# Side-chain chemistry at a nanobody–response regulator interface

The starting design was a 121-residue nanobody that sat against a response regulator transcription factor from a Chloroflexota bacterium, using all three CDR loops and part of its framework. All structures and effects on binding came from a prediction model, and none was measured.

Target, possibly a single domain of the protein: MGRVKDHHAAVRSRAGPVRVLIVEDVADLRDFYAILLREEGYECACATDGSDALRWLSWDPDVILLDLMMPVMDGYEFYARFRDLPGEHPPVIVVSAVAPRRTELPGVHATLPKPFEFTQLLHRVAAATHAAAAS

Starting nanobody: QVQLVESGGGLVQPGGSLRLSCAASGIIGRVLITGWYRQAPGKQRELVARSTSDGSTKYADSVKGRFTISRDNDKSTVYLQMNSLKPEDTAVYYCNIEWLRRGTNILEDSWGQGTQVTVSS

A model of the two together, with the target as the first chain:
């Protein structure tokens, strides 16, 4: 007698926690996101600018949390380069104090304007990982 | 109730200086970031200067060496010293404070009303 049910929707293609890449140049904000996401069972890596974030893509993140308002390589420049890369693109959730125009970030999974409660961020991250698993 | 009030804007000739102030009240929590943004007509609001609670600062490339952000911790006031002003610095300048509300997981993002800076010959 074979297995009666298989929980395909609940099983990730990669074993282990969902991986979140946090792209944020402000250490206090990186710590805020990382601490709270890790408490919820996510594995987190932190990139300090857009160039660092491109390097971290080889870590195979399941979702990217991207801050746009940076004075170095900003999140817009990162996103443009990210979109031009071959292969699958993990979903990107943008966190911003100033809402971007929709034409500036085509195909971004979601935008989370500040201020927000952390449960809103968790909802967006969970939704993004479910969408990626279904495709 | 959080209130940020900017002052110190005005009309100045190229090469001149202004000092912007942002008086903050009603913050019940931990301040993570203080910053100044600006918005010229028809353009998006852009970062000018940002300071973190540990004293680290960052500036837009267009203002490095000319502008200085500072803070008076005892008075909850944020400053922007603007030297060697250029016509392209003309904009409405906004104070911004990002803070964690005490006893919550809410990242707050508070803004002032803006103060006009006009640099013209």
């Amino acid at each position: 007698m074979g297995r009666v049910k298989d929980h395909h929707a609940a099983v990730r293609s990669r074993a282990g926690p969902v991986r979140v890449l946090i792209v944020e140049d402000v250490a206090d904000l990186r710590d805020f996101y990382a601490i709270l996401l890790r408490e919820e069972g996510y594995e987190c890596a932190c990139a300090t600018d857009g160039s660092d974030a491109l390097r971290w893509l080889s870590w195979d993140p399941d979702v990217i949390l991207l801050d746009l308002m940076m004075p170095v390589m900003d999140g817009y420049e990162f996103y443009a380069r990210f979109r031009d890369l071959p292969g699958e693109h993990p979903p990107v959730i943008v966190v911003s104090a100033v809402a971007p125009r929709r034409t500036e970030l085509p195909g971004v999974h979601a935008t989370l304007p500040k201020p927000f409660e952390f449960t809103q961020l968790l909802h967006r991250v969970a939704a993004a990982t479910h969408a990626a698993a279904a495709s | 109730q959080v209130q940020l009030v900017e002052s110190g804007g005005g009309l100045v000739q190229p090469g001149g200086s202004l000092r912007l102030s942002c008086a903050a009240s009603g913050i019940i929590g931990r301040v993570l970031i203080t910053g100044w943004y600006r918005q010229a007509p028809g353009k998006q609001r852009e970062l000018v200067a940002r300071s973190t609670s540990d004293g680290s600062t960052k500036y837009a490339d267009s203002v490095k060496g000319r502008f200085t952000i500072s803070r008076d911790n005892d008075k909850s006031t944020v400053y922007l010293q603007m030297n060697s002003l250029k016509p392209e610095d003309t904009a409405v300048y906004y104070c911004n404070i990002e803070w964690l509300r005490r006893g919550t997981n809410i990242l707050e993002d508070s803004w002032g009303q803006g103060t006009q800076v006009t640099v013209s010959s």

Numbering ran sequentially along each chain, not by an antibody scheme. CDR1 lay against target Val26, Asp28 and Leu29, while CDR2 faced the loops carrying target Asp25 and Met69 to Pro71. CDR3 reached the target's helical Phe32 and ran alongside its Lys114 to Phe118. Framework residues rested on target Ala97 and Val98.

Each step made one or more swaps in the binder and was compared with the reference, the best design up to that point.

## CDR3 beside target Lys114

After Glu98Trp + Asp109Phe, the binder showed a large predicted loss in affinity relative to the starting design, which remained the reference. In CDR3, Glu98 had formed a salt bridge with target Lys114, and Asp109 had rested against target Lys114 and Pro115. The variant could not be docked with confidence. Replacing two acids with bulky rings beside a lysine may have cost both charge pairing and fit, but the swaps could not be judged separately.

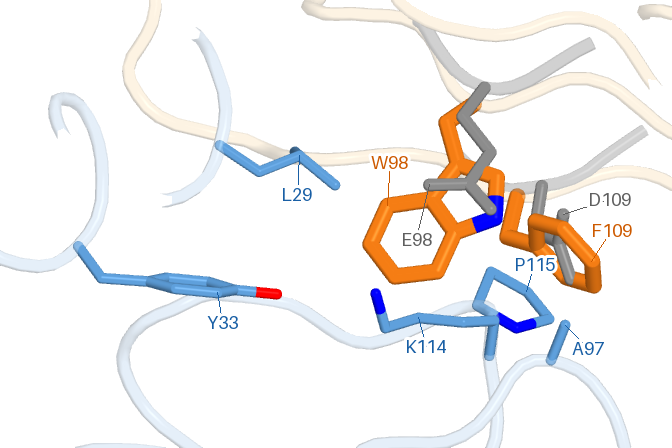
Glu98Trp + Asp109Phe near target Ala97, Lys114 and Pro115, with old side chains gray, new ones orange and target residues blue. Only one of the repeated predictions is pictured each time, with dashes for its possible hydrogen bonds; some don't hold up in repeat predictions, and the text doesn't count them.

## CDR2 and the loops around target Asp25 and Pro71

In terms of binding the target, Lys58Leu was predicted to make the binder far superior to the reference. Lys58 had paired with target Asp25 and touched target Pro71. Leucine gave up the salt bridge but lay against both Met70 and Pro71 of the target. An exposed ion pair often contributes little because water competes for both charges, so covering this nonpolar patch was plausibly the better trade. The variant became the reference.

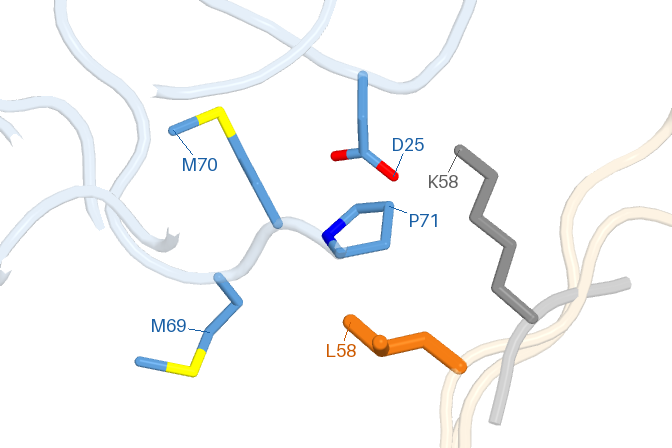
Lys58Leu beside target Asp25, Met69, Met70 and Pro71.

Thr52Tyr was worth a look, because it was predicted to impair binding severely. The small Thr52 had sat against target Val26, whereas with tyrosine no reliable binding arrangement emerged. The ring may simply have been too large for the space. Threonine stayed.

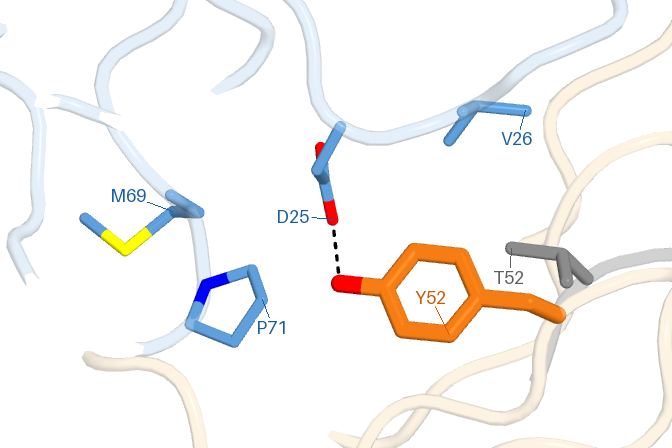
Thr52Tyr near target Asp25, Val26, Met69 and Pro71.

After Leu58Tyr, the binder showed a loss in computed affinity, and the swap was dropped. Tyrosine still met target Pro71 but lacked leucine's contact with target Met70, suggesting that a flat ring followed this surface less well.

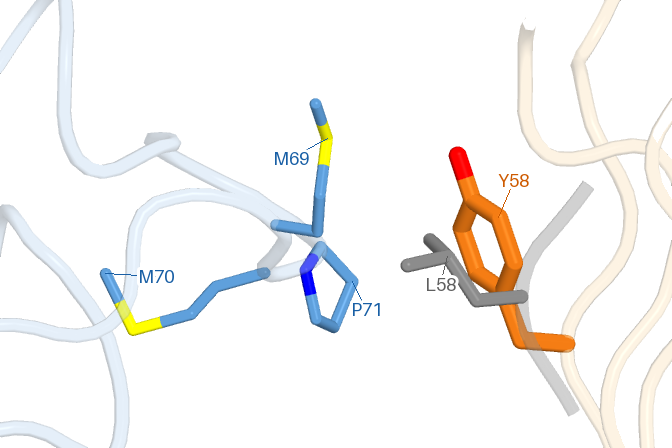
Leu58Tyr beside target Met69, Met70 and Pro71.

As for Leu58Phe, it was predicted to make the binder inferior to the reference, so leucine stayed. Phenylalanine likewise kept target Pro71 and lost target Met70. Since it has no hydroxyl, ring shape was a likelier problem than polarity for both aromatics.

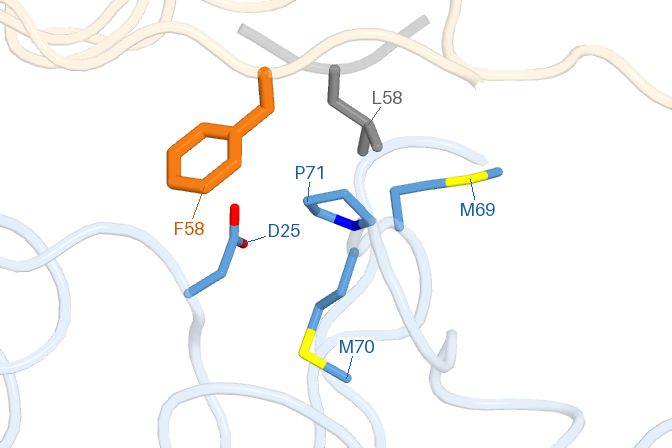
Leu58Phe beside target Asp25, Met69, Met70 and Pro71.

## CDR3 from target Ala97 to Phe116

Asp109Asn deserved a look, because it improved modelled binding. In the reference, Asp109 had lain against target Ala97, Lys114 and Pro115. Asparagine kept those contacts and added a hydrogen bond to the backbone of target Ala97. It has nearly the same shape as aspartate, but its neutral amide can donate hydrogen bonds and is easier to bury, which probably explained the gain. The swap joined the reference.

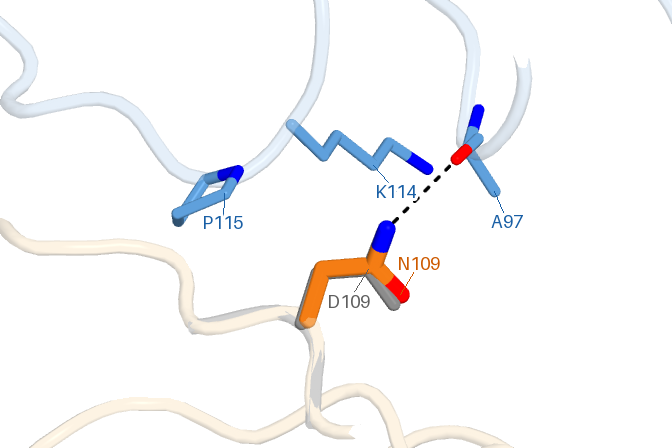
Asp109Asn among target Ala97, Lys114 and Pro115.

After Glu98Trp + Leu107Val, the binder showed a steep drop in predicted affinity, and neither swap was kept. Glu98 had paired with target Lys114. Leu107 had nestled among target Leu29, Phe32, Lys114 and Phe116, with a backbone-to-backbone hydrogen bond to Phe116.

The variant docked differently. Its Trp98 lay against target Asp28, Leu29 and Phe32 and hydrogen-bonded to Asp28, while its Val107 touched only target Phe32. These new contacts apparently could not replace the old anchoring, though neither swap alone could be blamed.

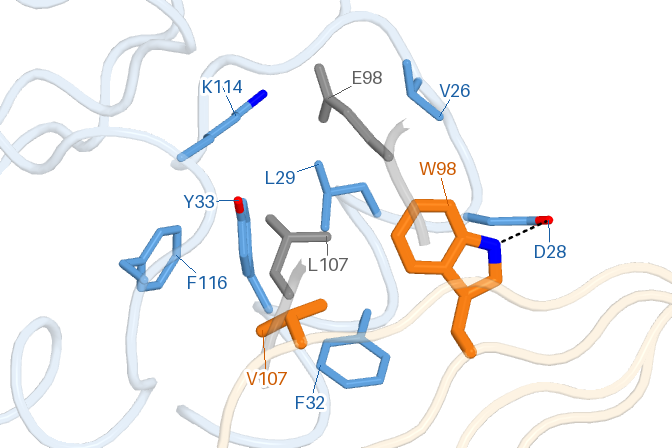
Glu98Trp + Leu107Val near target Asp28, Leu29, Phe32, Lys114 and Phe116.

## CDR2 and CDR1 at target Pro71 and Val26

For binding the target, the reversion Leu58Lys was expected to leave the binder inferior to the reference. Lysine touched target Pro71 but not Met70, and here its original salt bridge did not form. The lost nonpolar contact again seemed to matter, and leucine was retained.

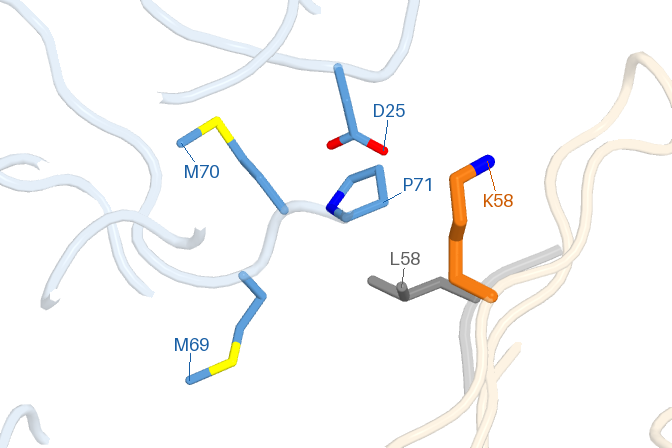
Leu58Lys beside target Asp25, Met69, Met70 and Pro71.

Ile33Ala was instructive, because it was predicted to weaken binding greatly. Ile33 of CDR1 had pressed against target Val26, whereas alanine made no lasting contact with the target. A lone methyl group was presumably too short to bridge the gap, and isoleucine stayed.

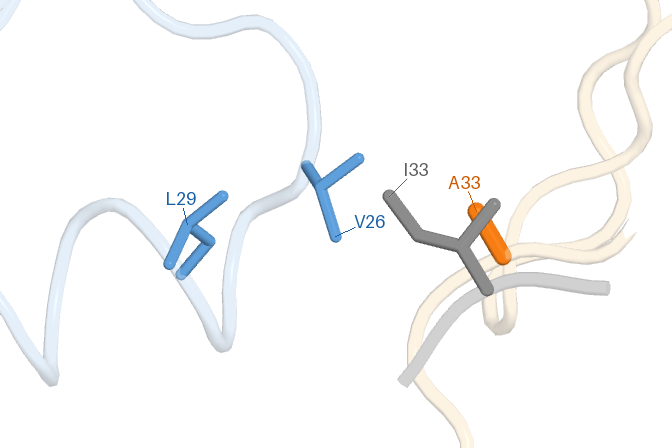
Ile33Ala near target Val26 and Leu29.

## CDR3 at target Phe32 and Phe118

After Leu100Phe + Thr104Ser, the binder showed a predicted gain in affinity and became the reference. Leu100 had touched target Phe32, while phenylalanine reached both Phe32 and Phe118 of the target. Thr104 had made no consistent contact, and serine only grazed target Phe118. Elsewhere, binder Leu58 gained contact with target Met69, and binder Asn109 added a hydrogen bond to the backbone of target Lys114. A ring spanning two aromatic residues was an attractive explanation, but neither swap was tested alone.

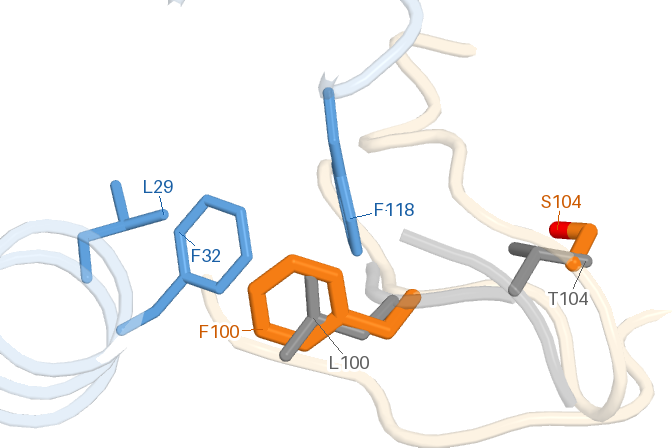
Leu100Phe + Thr104Ser near target Leu29, Phe32 and Phe118.

## The CDRs from target Asp25 to Glu117

Tried on this new reference, Leu58Lys was predicted to make the design an inferior binder. Leucine had covered target Met69, Met70 and Pro71. Lysine kept only Pro71 of these, though it restored the salt bridge to target Asp25. In the binder's framework, Tyr37 replaced Leu47 against target Met69, and Trp111 gained contact with target Ala97. Even with its ion pair, lysine apparently could not match leucine's nonpolar coverage, and it was not kept.

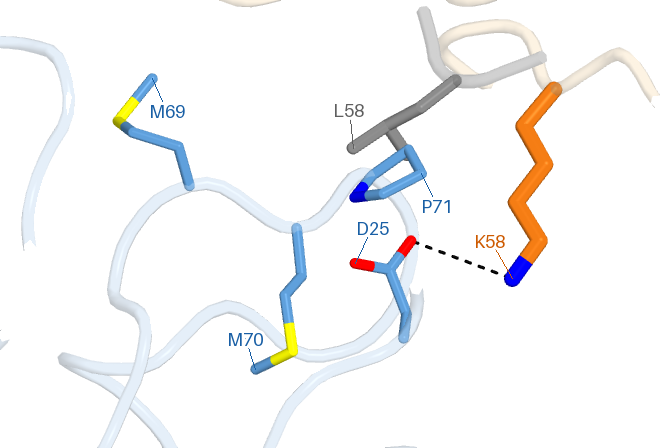
Leu58Lys near target Asp25 and the Met69 to Pro71 loop.

Arg50Gln merited a look, because it sharply impaired computed binding. Arg50 of CDR2 had formed a salt bridge with target Asp25 and a hydrogen bond to the backbone of target Met69. The shorter, neutral glutamine only brushed target Asp25 and Val26, and binder Asn109 also stopped packing against target Ala97. Unlike Lys58, this charged residue tied two target loops together, which may be why it was harder to replace. Arginine stayed.

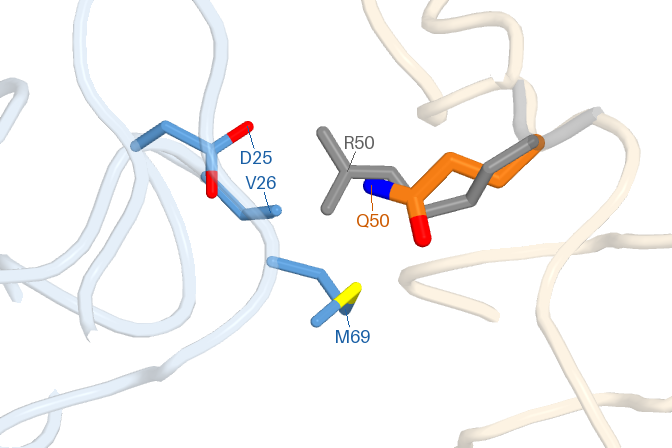
Arg50Gln near target Asp25, Val26 and Met69.

After Leu32Phe in CDR1, the binder showed a large loss in predicted affinity, and the swap was discarded. Binder Leu32 had rested on the target's helical Asp28 and Leu29, but the ring kept only Asp28. Binder Leu58 also lost target Met69, hinting that the extra bulk had shifted the fit more widely.

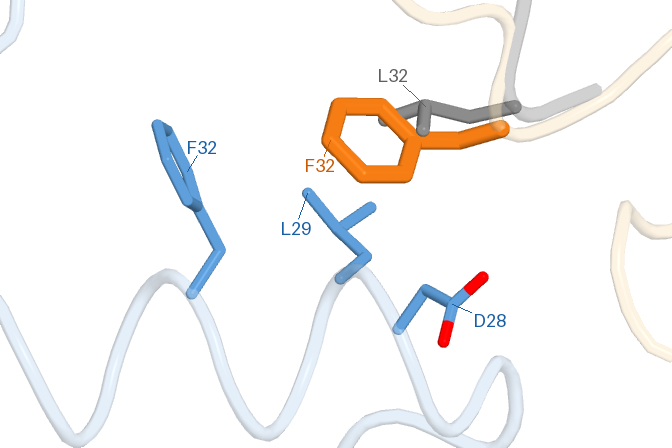
Leu32Phe beside target Asp28, Leu29 and Phe32.

In terms of modelled binding, Ile106Val left the binder about on par with the reference, which stayed unchanged. Ile106 of CDR3 had only skimmed target Pro115 to Phe118, and valine settled against target Glu117. This side chain seemed peripheral enough to lose a carbon with little consequence.

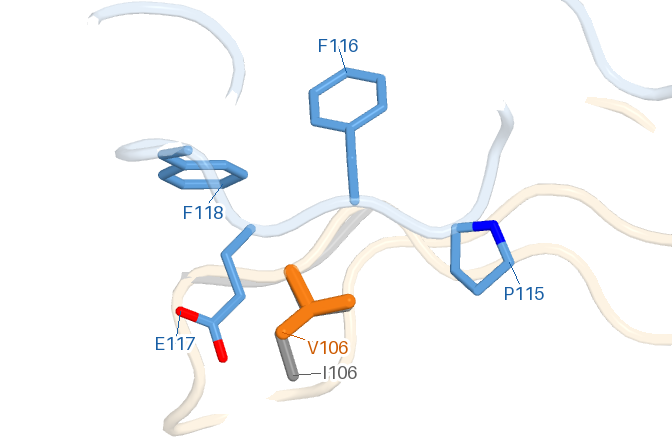
Ile106Val alongside target Pro115, Phe116, Glu117 and Phe118.

Asn109Thr was worth examining, because it was predicted to impair binding greatly. Asparagine had hydrogen-bonded to the backbone at target Ala97 and Lys114. Threonine still touched target Lys114 and Pro115, but lost those bonds and its contact with Ala97. Its short, branched side chain probably could not reach where the amide had, so asparagine stayed.

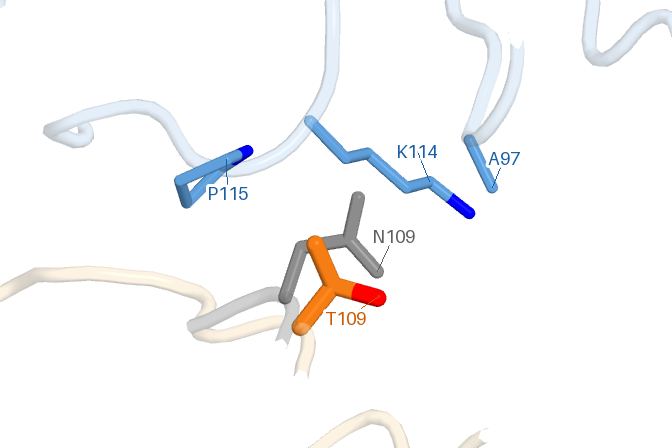
Asn109Thr among target Ala97, Lys114 and Pro115.

## The whole interface

The best design carried Lys58Leu + Leu100Phe + Thr104Ser + Asp109Asn. It was predicted to bind far better than the start, with a confidently modelled interface.

Final nanobody: QVQLVESGGGLVQPGGSLRLSCAASGIIGRVLITGWYRQAPGKQRELVARSTSDGSTLYADSVKGRFTISRDNDKSTVYLQMNSLKPEDTAVYYCNIEWFRRGSNILENSWGQGTQVTVSS

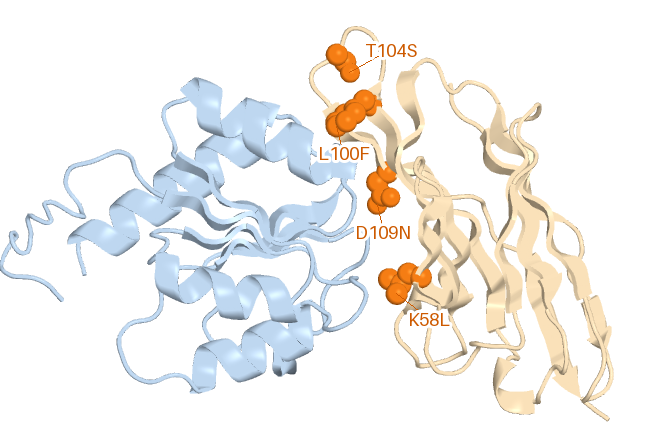
The final complex, with the target pale blue, the binder pale orange and side chains that differ from the start as orange spheres.

The predictions favored nonpolar side chains matched to the target's shape: binder Leu58 over target Met69 to Pro71, Ile33 and the small Thr52 against target Val26, and Leu32 on target Asp28 and Leu29. Binder Phe100 suited target Phe32 and Phe118, although it was tested only together with Ser104.

Among polar groups, they favored arginine at binder position 50, linking target Asp25 to the Met69 backbone, and an amide at 109, bonding to the target backbone at Ala97 and Lys114. Binder Glu98 and Leu107 appeared to anchor CDR3 at target Lys114 and Phe116, but were changed only in paired swaps. Binder position 106 tolerated either isoleucine or valine.

The choices to avoid, on these predictions, were aromatic rings at binder positions 32, 52 and 58, lysine at 58, alanine at 33, glutamine at 50, and threonine or aspartate at 109.